Side-chain substitutions in a minibinder against a bacterial monooxygenase

The target is a bacterial antibiotic biosynthesis monooxygenase.

Target sequence: MNTLSSPGEPFVVEYIRYRIPPERAEDFVAAYRAAAVPLRESAHCLGYELTRCVEEADRWILRIHWTSVADHLEKFRRSTHFRDFFSHIAPFVDQIDEMQHYDVALAG

Starting minibinder: GVNLEGLSPKEQVVAITEDELRRANRKKYGTILLIDGLLNDKDPEKHAAIIKKLRKELAVAEARVAEVEPRLRAARAAAQ

This is the structural model for those sequences.
Amino acid sequence: MNTLSSPGEPFVVEYIRYRIPPERAEDFVAAYRAAAVPLRESAHCLGYELTRCVEEADRWILRIHWTSVADHLEKFRRSTHFRDFFSHIAPFVDQIDEMQHYDVALAG
Amino acid sequence: GVNLEGLSPKEQVVAITEDELRRANRKKYGTILLIDGLLNDKDPEKHAAIIKKLRKELAVAEARVAEVEPRLRAARAAAQ
């Protein structure tokens, strides 16, 4: 059954919050452009978005929608897609301020 | 670096403790991803000793977070 544009697909949201020195910003975006490929290829990733804080330009958020916490941690994290993803972002993992999963309580 | 300019002594304690927590969390999250990266490497058995060391470092970082969090709550309460 194909349900195009259905809004009801269950998911959890992962927020990964980074603080990136401005001199590394271009390399950071390039790394995530490359890391986005395995995210798009994974059946467990429903979408992603990398945003830069307007008020504090060195703050960034990667938002990822996963089919579930278990699919993320037990399947994606153990996959060749994660190996590829990690290879691109490894230089930046020491700049992560938060990395947690959230259930959607309300959406508009 | 922590910018302490213009802060009262109690506000300085808050800022310093927030910086301590931020650095501890960075070590925690970075170590989690490094371990997962090594476990998913092409030759993961070559990393067994390093992974064991990183798991110990992760436990230390987790303990540091647990120690700093209540100090930050107390510092914030004292600064109100």
């Amino acid at each position: 059954m194909n349900t195009l544009s259905s809004p009801g697909e269950p998911f959890v949201v992962e927020y990964i919050r980074y603080r990136i020195p401005p001199e590394r910003a271009e390399d950071f975006v390039a790394a995530y452009r490359a890391a986005a490929v395995p995210l798009r290829e994974s059946a467990h990733c429903l979408g992603y978005e990398l945003t830069r804080c307007v008020e504090e330009a060195d703050r960034w958020i990667l938002r990822i929608h996963w089919t579930s916490v278990a699919d993320h941690l037990e399947k994606f994290r153990r996959s060749t897609h994660f190996r590829d993803f990690f290879s691109h972002i490894a230089p930046f993992v020491d700049q992560i301020d938060e990395m947690q999963h959230y259930d959607v309580a309300l959406a508009g | 670096g922590v910018n302490l300019e213009g802060l009262s002594p109690k506000e300085q304690v808050v800022a310093i403790t927030e910086d301590e927590l931020r650095r501890a969390n960075r070590k925690k999250y970075g170590t989690i991803l490094l371990i997962d990266g090594l476990l998913n490497d092409k030759d993961p058995e070559k990393h067994a000793a390093i992974i064991k060391k990183l798991r110990k470092e992760l436990a230390v970082a987790e303990a540091r977070v647990a120690e700093v969090e209540p100090r930050l709550r107390a510092a914030r309460a004292a600064a109100q």

All structures and effects on binding here are computed rather than measured, and reflect how a structure prediction model judges each interface.

The first mutant is K42E, in a binder loop where the lysine rests against the target's R83. The substitution is predicted to be neutral, so the starting design remains the baseline. The glutamate finds no lasting partner. An acid near an arginine looks attractive, but this loop position may be too exposed to hold a salt bridge.

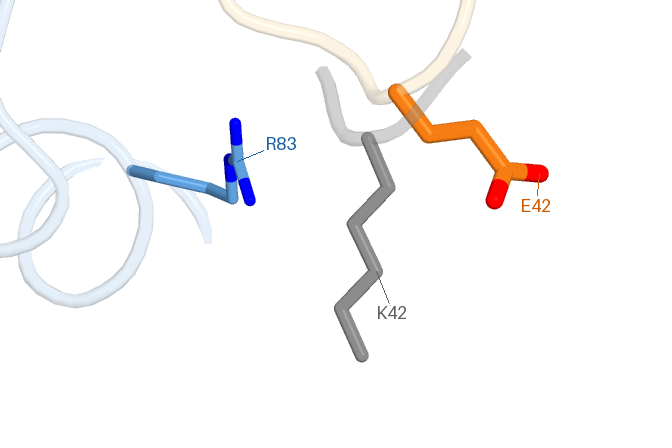
K42E beside target R83, with the old side chain in gray, the new one in orange and the target in blue. These views use one predicted model apiece and draw its polar contacts as dashes; the text follows the consensus of the predictions, so the two can differ.

N40G removes a side chain from the binder's first helix, where the asparagine hydrogen-bonds to the backbone of target R77 and S79 and also contacts R78, F82 and R83. Predicted binding is about the same, and N40 stays. Glycine only grazes R83, which suggests that the asparagine's many contacts bring little net benefit.

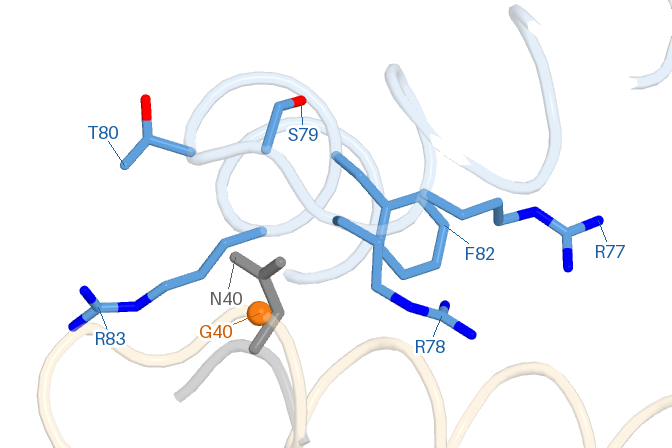
N40G with target R77, R78, S79, F82 and R83.

L33V shortens a first-helix leucine that sits in a hydrophobic patch formed by target F82, F86, V93 and M99. By the model, this mutant is about as likely to bind as the baseline, which keeps its leucine. Valine loses F82 but still reaches the rest, apparently covering enough of the patch.

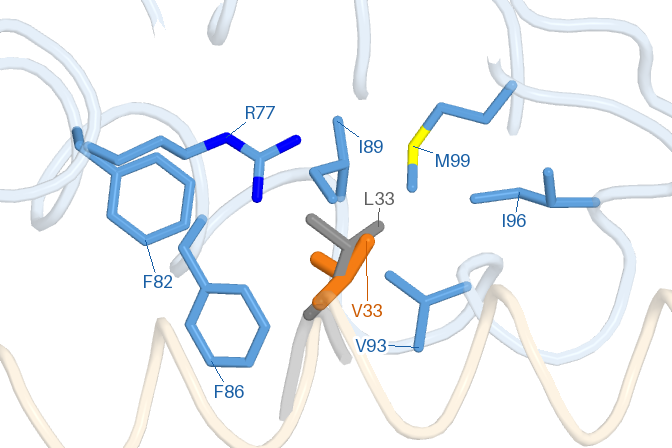
L33V among target F82, F86, V93 and M99.

One helical turn along, G37Y replaces a glycine that only brushes target F82 and F86. The mutant is predicted to bind more tightly and becomes the baseline. The tyrosine lies against target R83 and F86, and binder L34 now meets F86 too, though binder N40 leaves F82. The ring probably fills space that glycine left empty, and replacing glycine may also steady the helix.

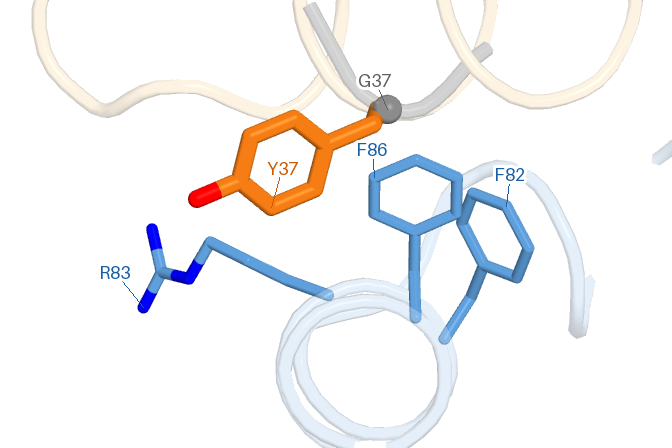
G37Y near target F82, R83 and F86.

Y29R swaps out a first-helix tyrosine that lies along target I96, D97, E98 and M99, where a loop runs into a strand. This mutant is far less likely to bind, by the model, and is dropped. The binder can no longer be placed reliably, so there are no new contacts to read. A flexible, charged chain presumably cannot replace the ring's broad packing surface, even with acidic residues nearby.

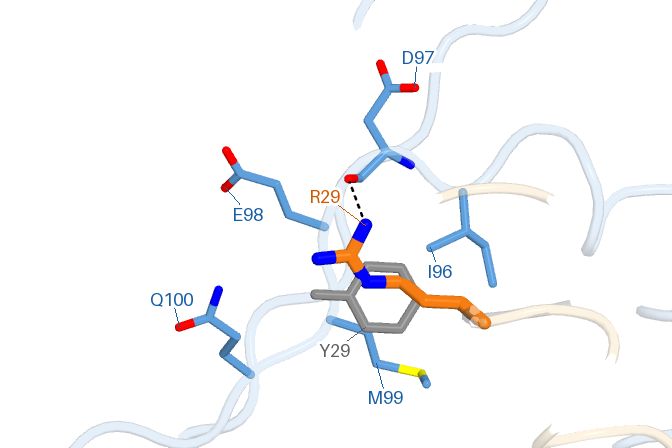
Y29R alongside target residues I96 through Q100.

G30W puts tryptophan at the neighboring binder position, where glycine makes only faint contact with target V93. The substitution is predicted to be strongly deleterious, and glycine is kept. The tryptophan presses against V93 but gains no other partner. Its bulk likely keeps the helix from settling close to the target.

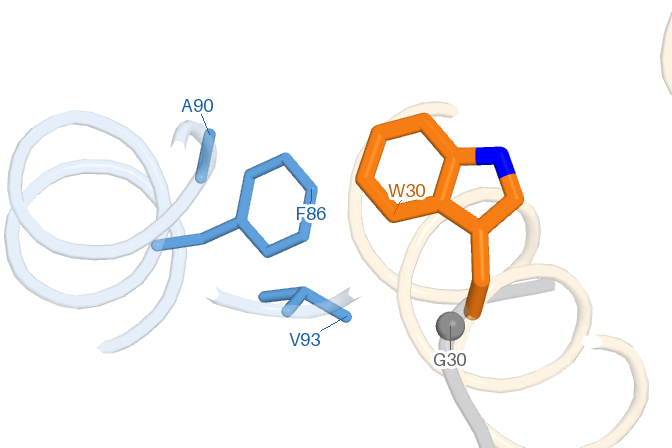
G30W with target F86, A90 and V93.

The next mutant combines R26H and L34K, both in the first helix. Binder R26 touches target D94 and Q95 and forms a salt bridge with D97, but sits near the like-charged R19. Binder L34 leans on target F86. The pair is expected to make a much stronger binder, and both substitutions enter the baseline.

The histidine fits along target D94 through D97, hydrogen-bonding to D97 and to the backbone of D94, while the lysine forms a salt bridge with D94. Nearby, binder R22 shifts its packing from target D97 to R19. Less repulsion at position 26 and new polar bonds around D94 could both contribute, but neither substitution is tested alone.

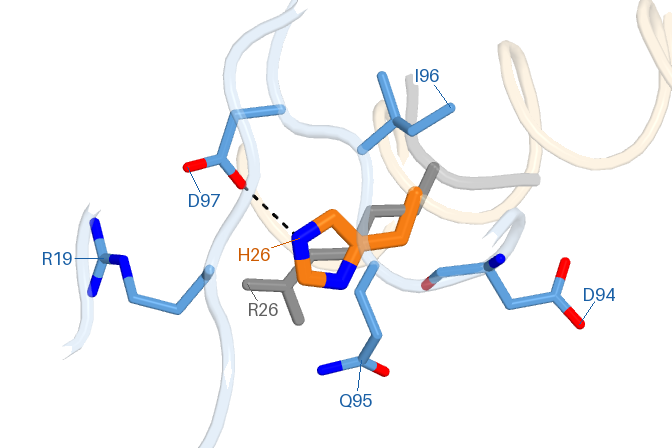
R26H with target R19 and D94 through D97.

G30I returns to the binder glycine that now skims target V93 and D94. The mutant is predicted to bind far more weakly and is set aside. Isoleucine reaches target V93, I96 and M99, and contacts change along the helix, from binder R22 to N40. Hydrophobic partners would normally suit it, but together with the tryptophan result, this suggests that making room for bulk here displaces the helix.

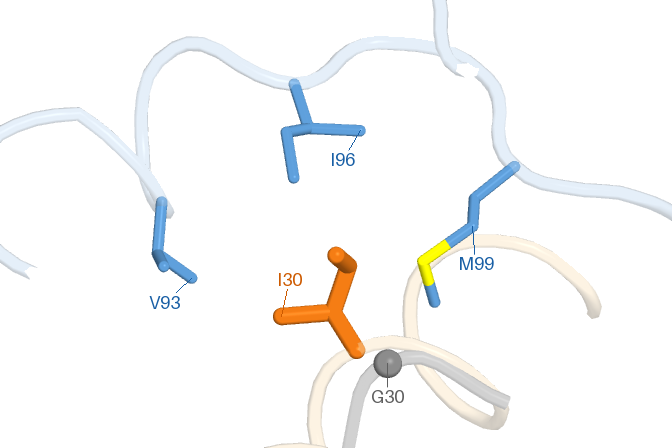
G30I near target V93, I96 and M99, with the old binder laid onto the new pose.

L33F enlarges the binder leucine seated among target F82, F86, V93 and M99. This is expected to be a weaker binder, so leucine stays. Phenylalanine keeps those partners and adds target R77, F85, I89 and I96. More contacts need not mean a better fit: since valine was tolerated, the rigid ring probably crowds a site suited to smaller aliphatic groups.

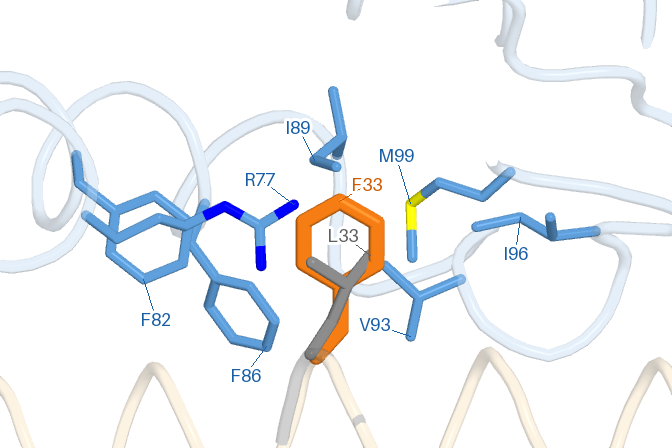
L33F surrounded by target R77, F82, F86, I89, V93, I96 and M99.

I32E introduces an acid in the first helix, where isoleucine lightly contacts target R77 and M99. The substitution is predicted to be deleterious and is not kept. Glutamate stays marginally in touch with M99 and makes no salt bridge with R77. The small contact changes do not clearly explain the loss, though an unpaired charge beside the hydrophobic patch may be costly.

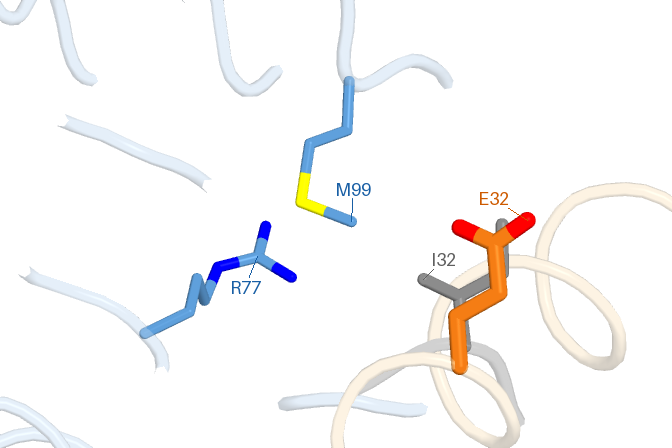
I32E next to target R77 and M99.

R64K exchanges one positive residue for another in the binder's second helix, where the arginine has no persistent contact with the target. Predicted binding is essentially unchanged, and the baseline stands. The lysine is equally out of reach, which likely explains the indifference.

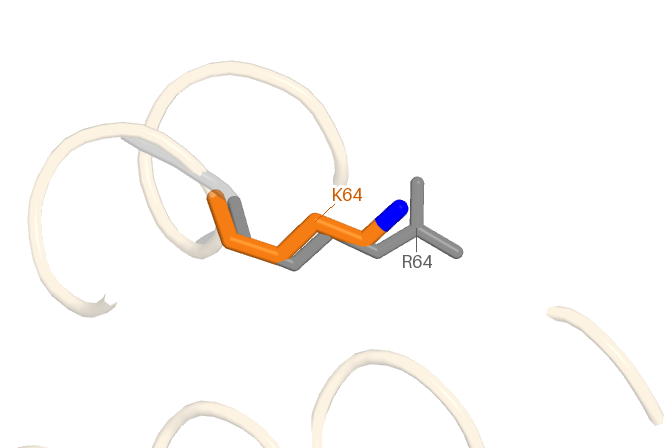
R64K, with no target residue close enough to be drawn.

N40S shortens the binder asparagine, which at this stage touches target F82 and hydrogen-bonds to R83 and the backbone of R77 and S79. The mutant is predicted to bind more tightly and becomes the baseline. Serine keeps a hydrogen bond to R83 and nestles against R78 and R83. Binder D36 gains a salt bridge with target R78, and binder Y37 a backbone hydrogen bond to R83. Serine may be small enough to let its neighbors engage while offering a hydroxyl that glycine, neutral in an earlier background, lacks.

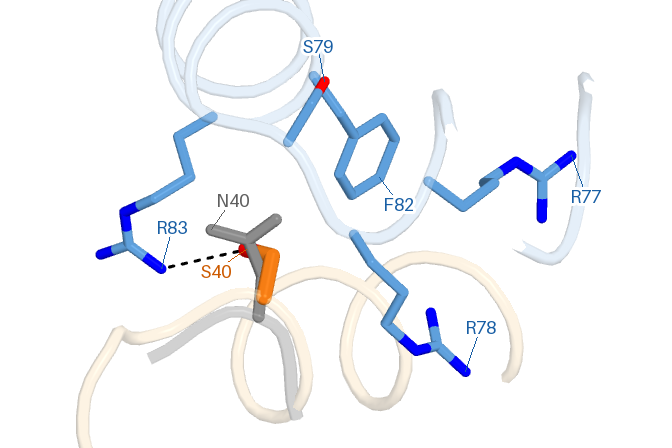
N40S with target R77, R78, S79, F82 and R83.

D36S removes the charge from a first-helix aspartate that pairs with target R77 and R78 and rests on F82. The substitution is predicted to be neutral, and aspartate is retained. Serine hydrogen-bonds to R77 and still meets F82, while binder L39 loses touch with R78. The hydrogen bond may compensate for the salt bridges, which are often worth little when exposed to water.

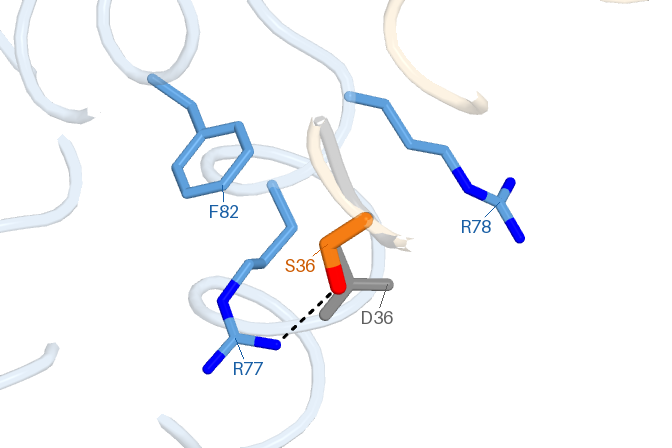
D36S beside target R77, R78 and F82.

D36N and S40N together alter that same aspartate, with its two arginine partners, and the binder serine that sits against target R78 and R83. By the model, the mutant is less likely to bind, and neither change is carried forward. Binder N36 touches R77 and F82 without salt bridges, N40 resumes its earlier contacts, and Y37 loses its backbone hydrogen bond to R83. Undoing the serine substitution could account for the decline, but a contribution from D36N cannot be excluded.

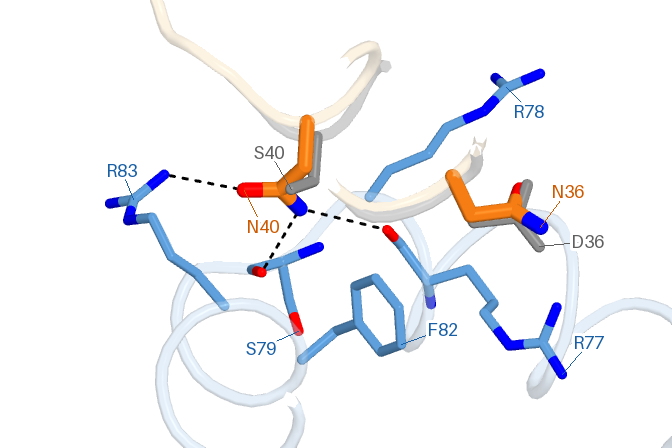
D36N and S40N with target R77, R78, S79, F82 and R83.

Y37F takes the hydroxyl off the binder tyrosine, which lies against target R83 and F86 and hydrogen-bonds to R83. The mutant is expected to bind about as well, and tyrosine stays. Phenylalanine gives up the side-chain hydrogen bond but preserves the packing and the backbone bond, so the ring appears to be what matters.

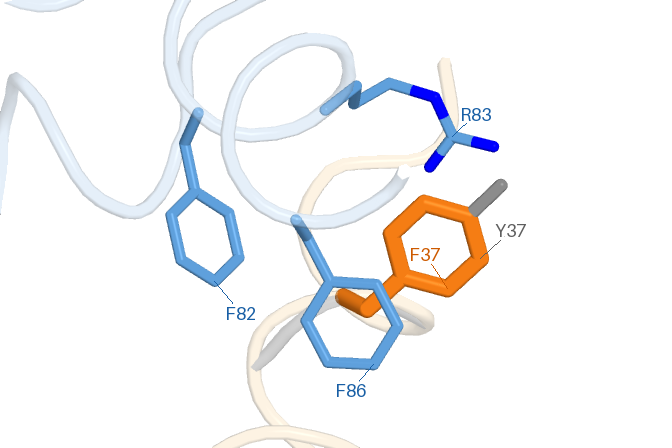
Y37F near target F82, R83 and F86.

E11D and E62K shorten an acid in the binder's first helix and reverse a charge in its second. Neither glutamate has a regular partner on the target. The combination is predicted to be neutral and is not adopted. The replacements also stay clear of the target, probably leaving the interface undisturbed.

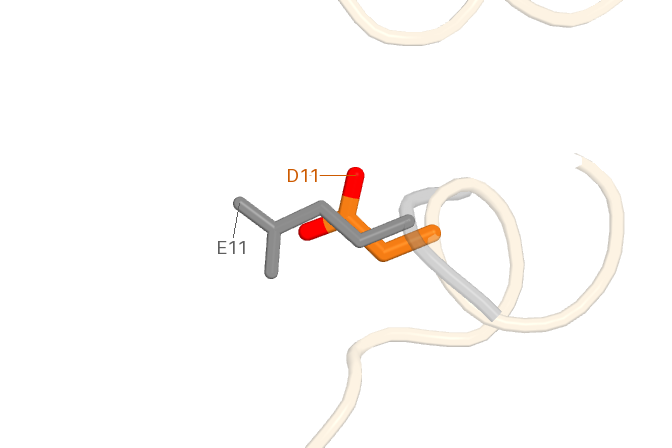
E11D, with no target residue near enough to be shown.

The best design overall carries R26H, L34K, G37Y and N40S. It is predicted to bind much more tightly than the start, with a confidently modelled interface.

Final sequence: GVNLEGLSPKEQVVAITEDELRRANHKKYGTILKIDYLLSDKDPEKHAAIIKKLRKELAVAEARVAEVEPRLRAARAAAQ

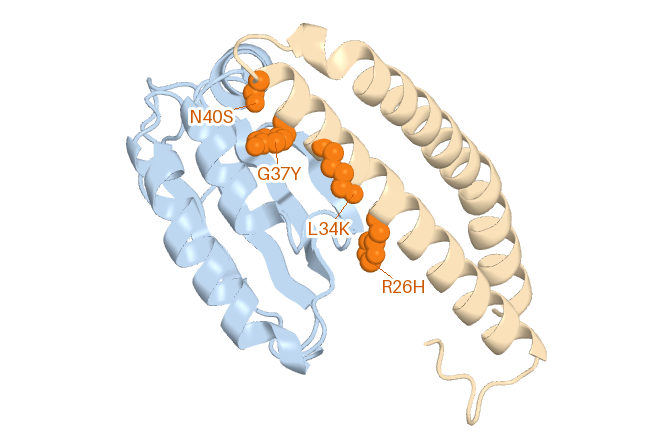
The whole final complex, with the target in pale blue, the binder in pale orange and the side chains that differ from the start as orange spheres.

For this target, the predictions favor one helix lying close against the hydrophobic patch of F82, F86, V93 and M99. On the binder, that means tyrosine at 29 along target I96 through M99, a modest aliphatic residue such as leucine or valine at 33, and an aromatic ring at 37 against target R83 and F86. Glycine at 30 seems to permit the close approach.

Polar side chains are favored on either side of this core. Binder histidine 26 and lysine 34, supported only as a pair, engage target D94 and D97. Facing target R77, R78 and R83, the model prefers serine at binder position 40 and accepts aspartate or serine at 36. The predictions argue against arginine at 29, bulk at 30, glutamate at 32, phenylalanine at 33, and asparagines at both 36 and 40.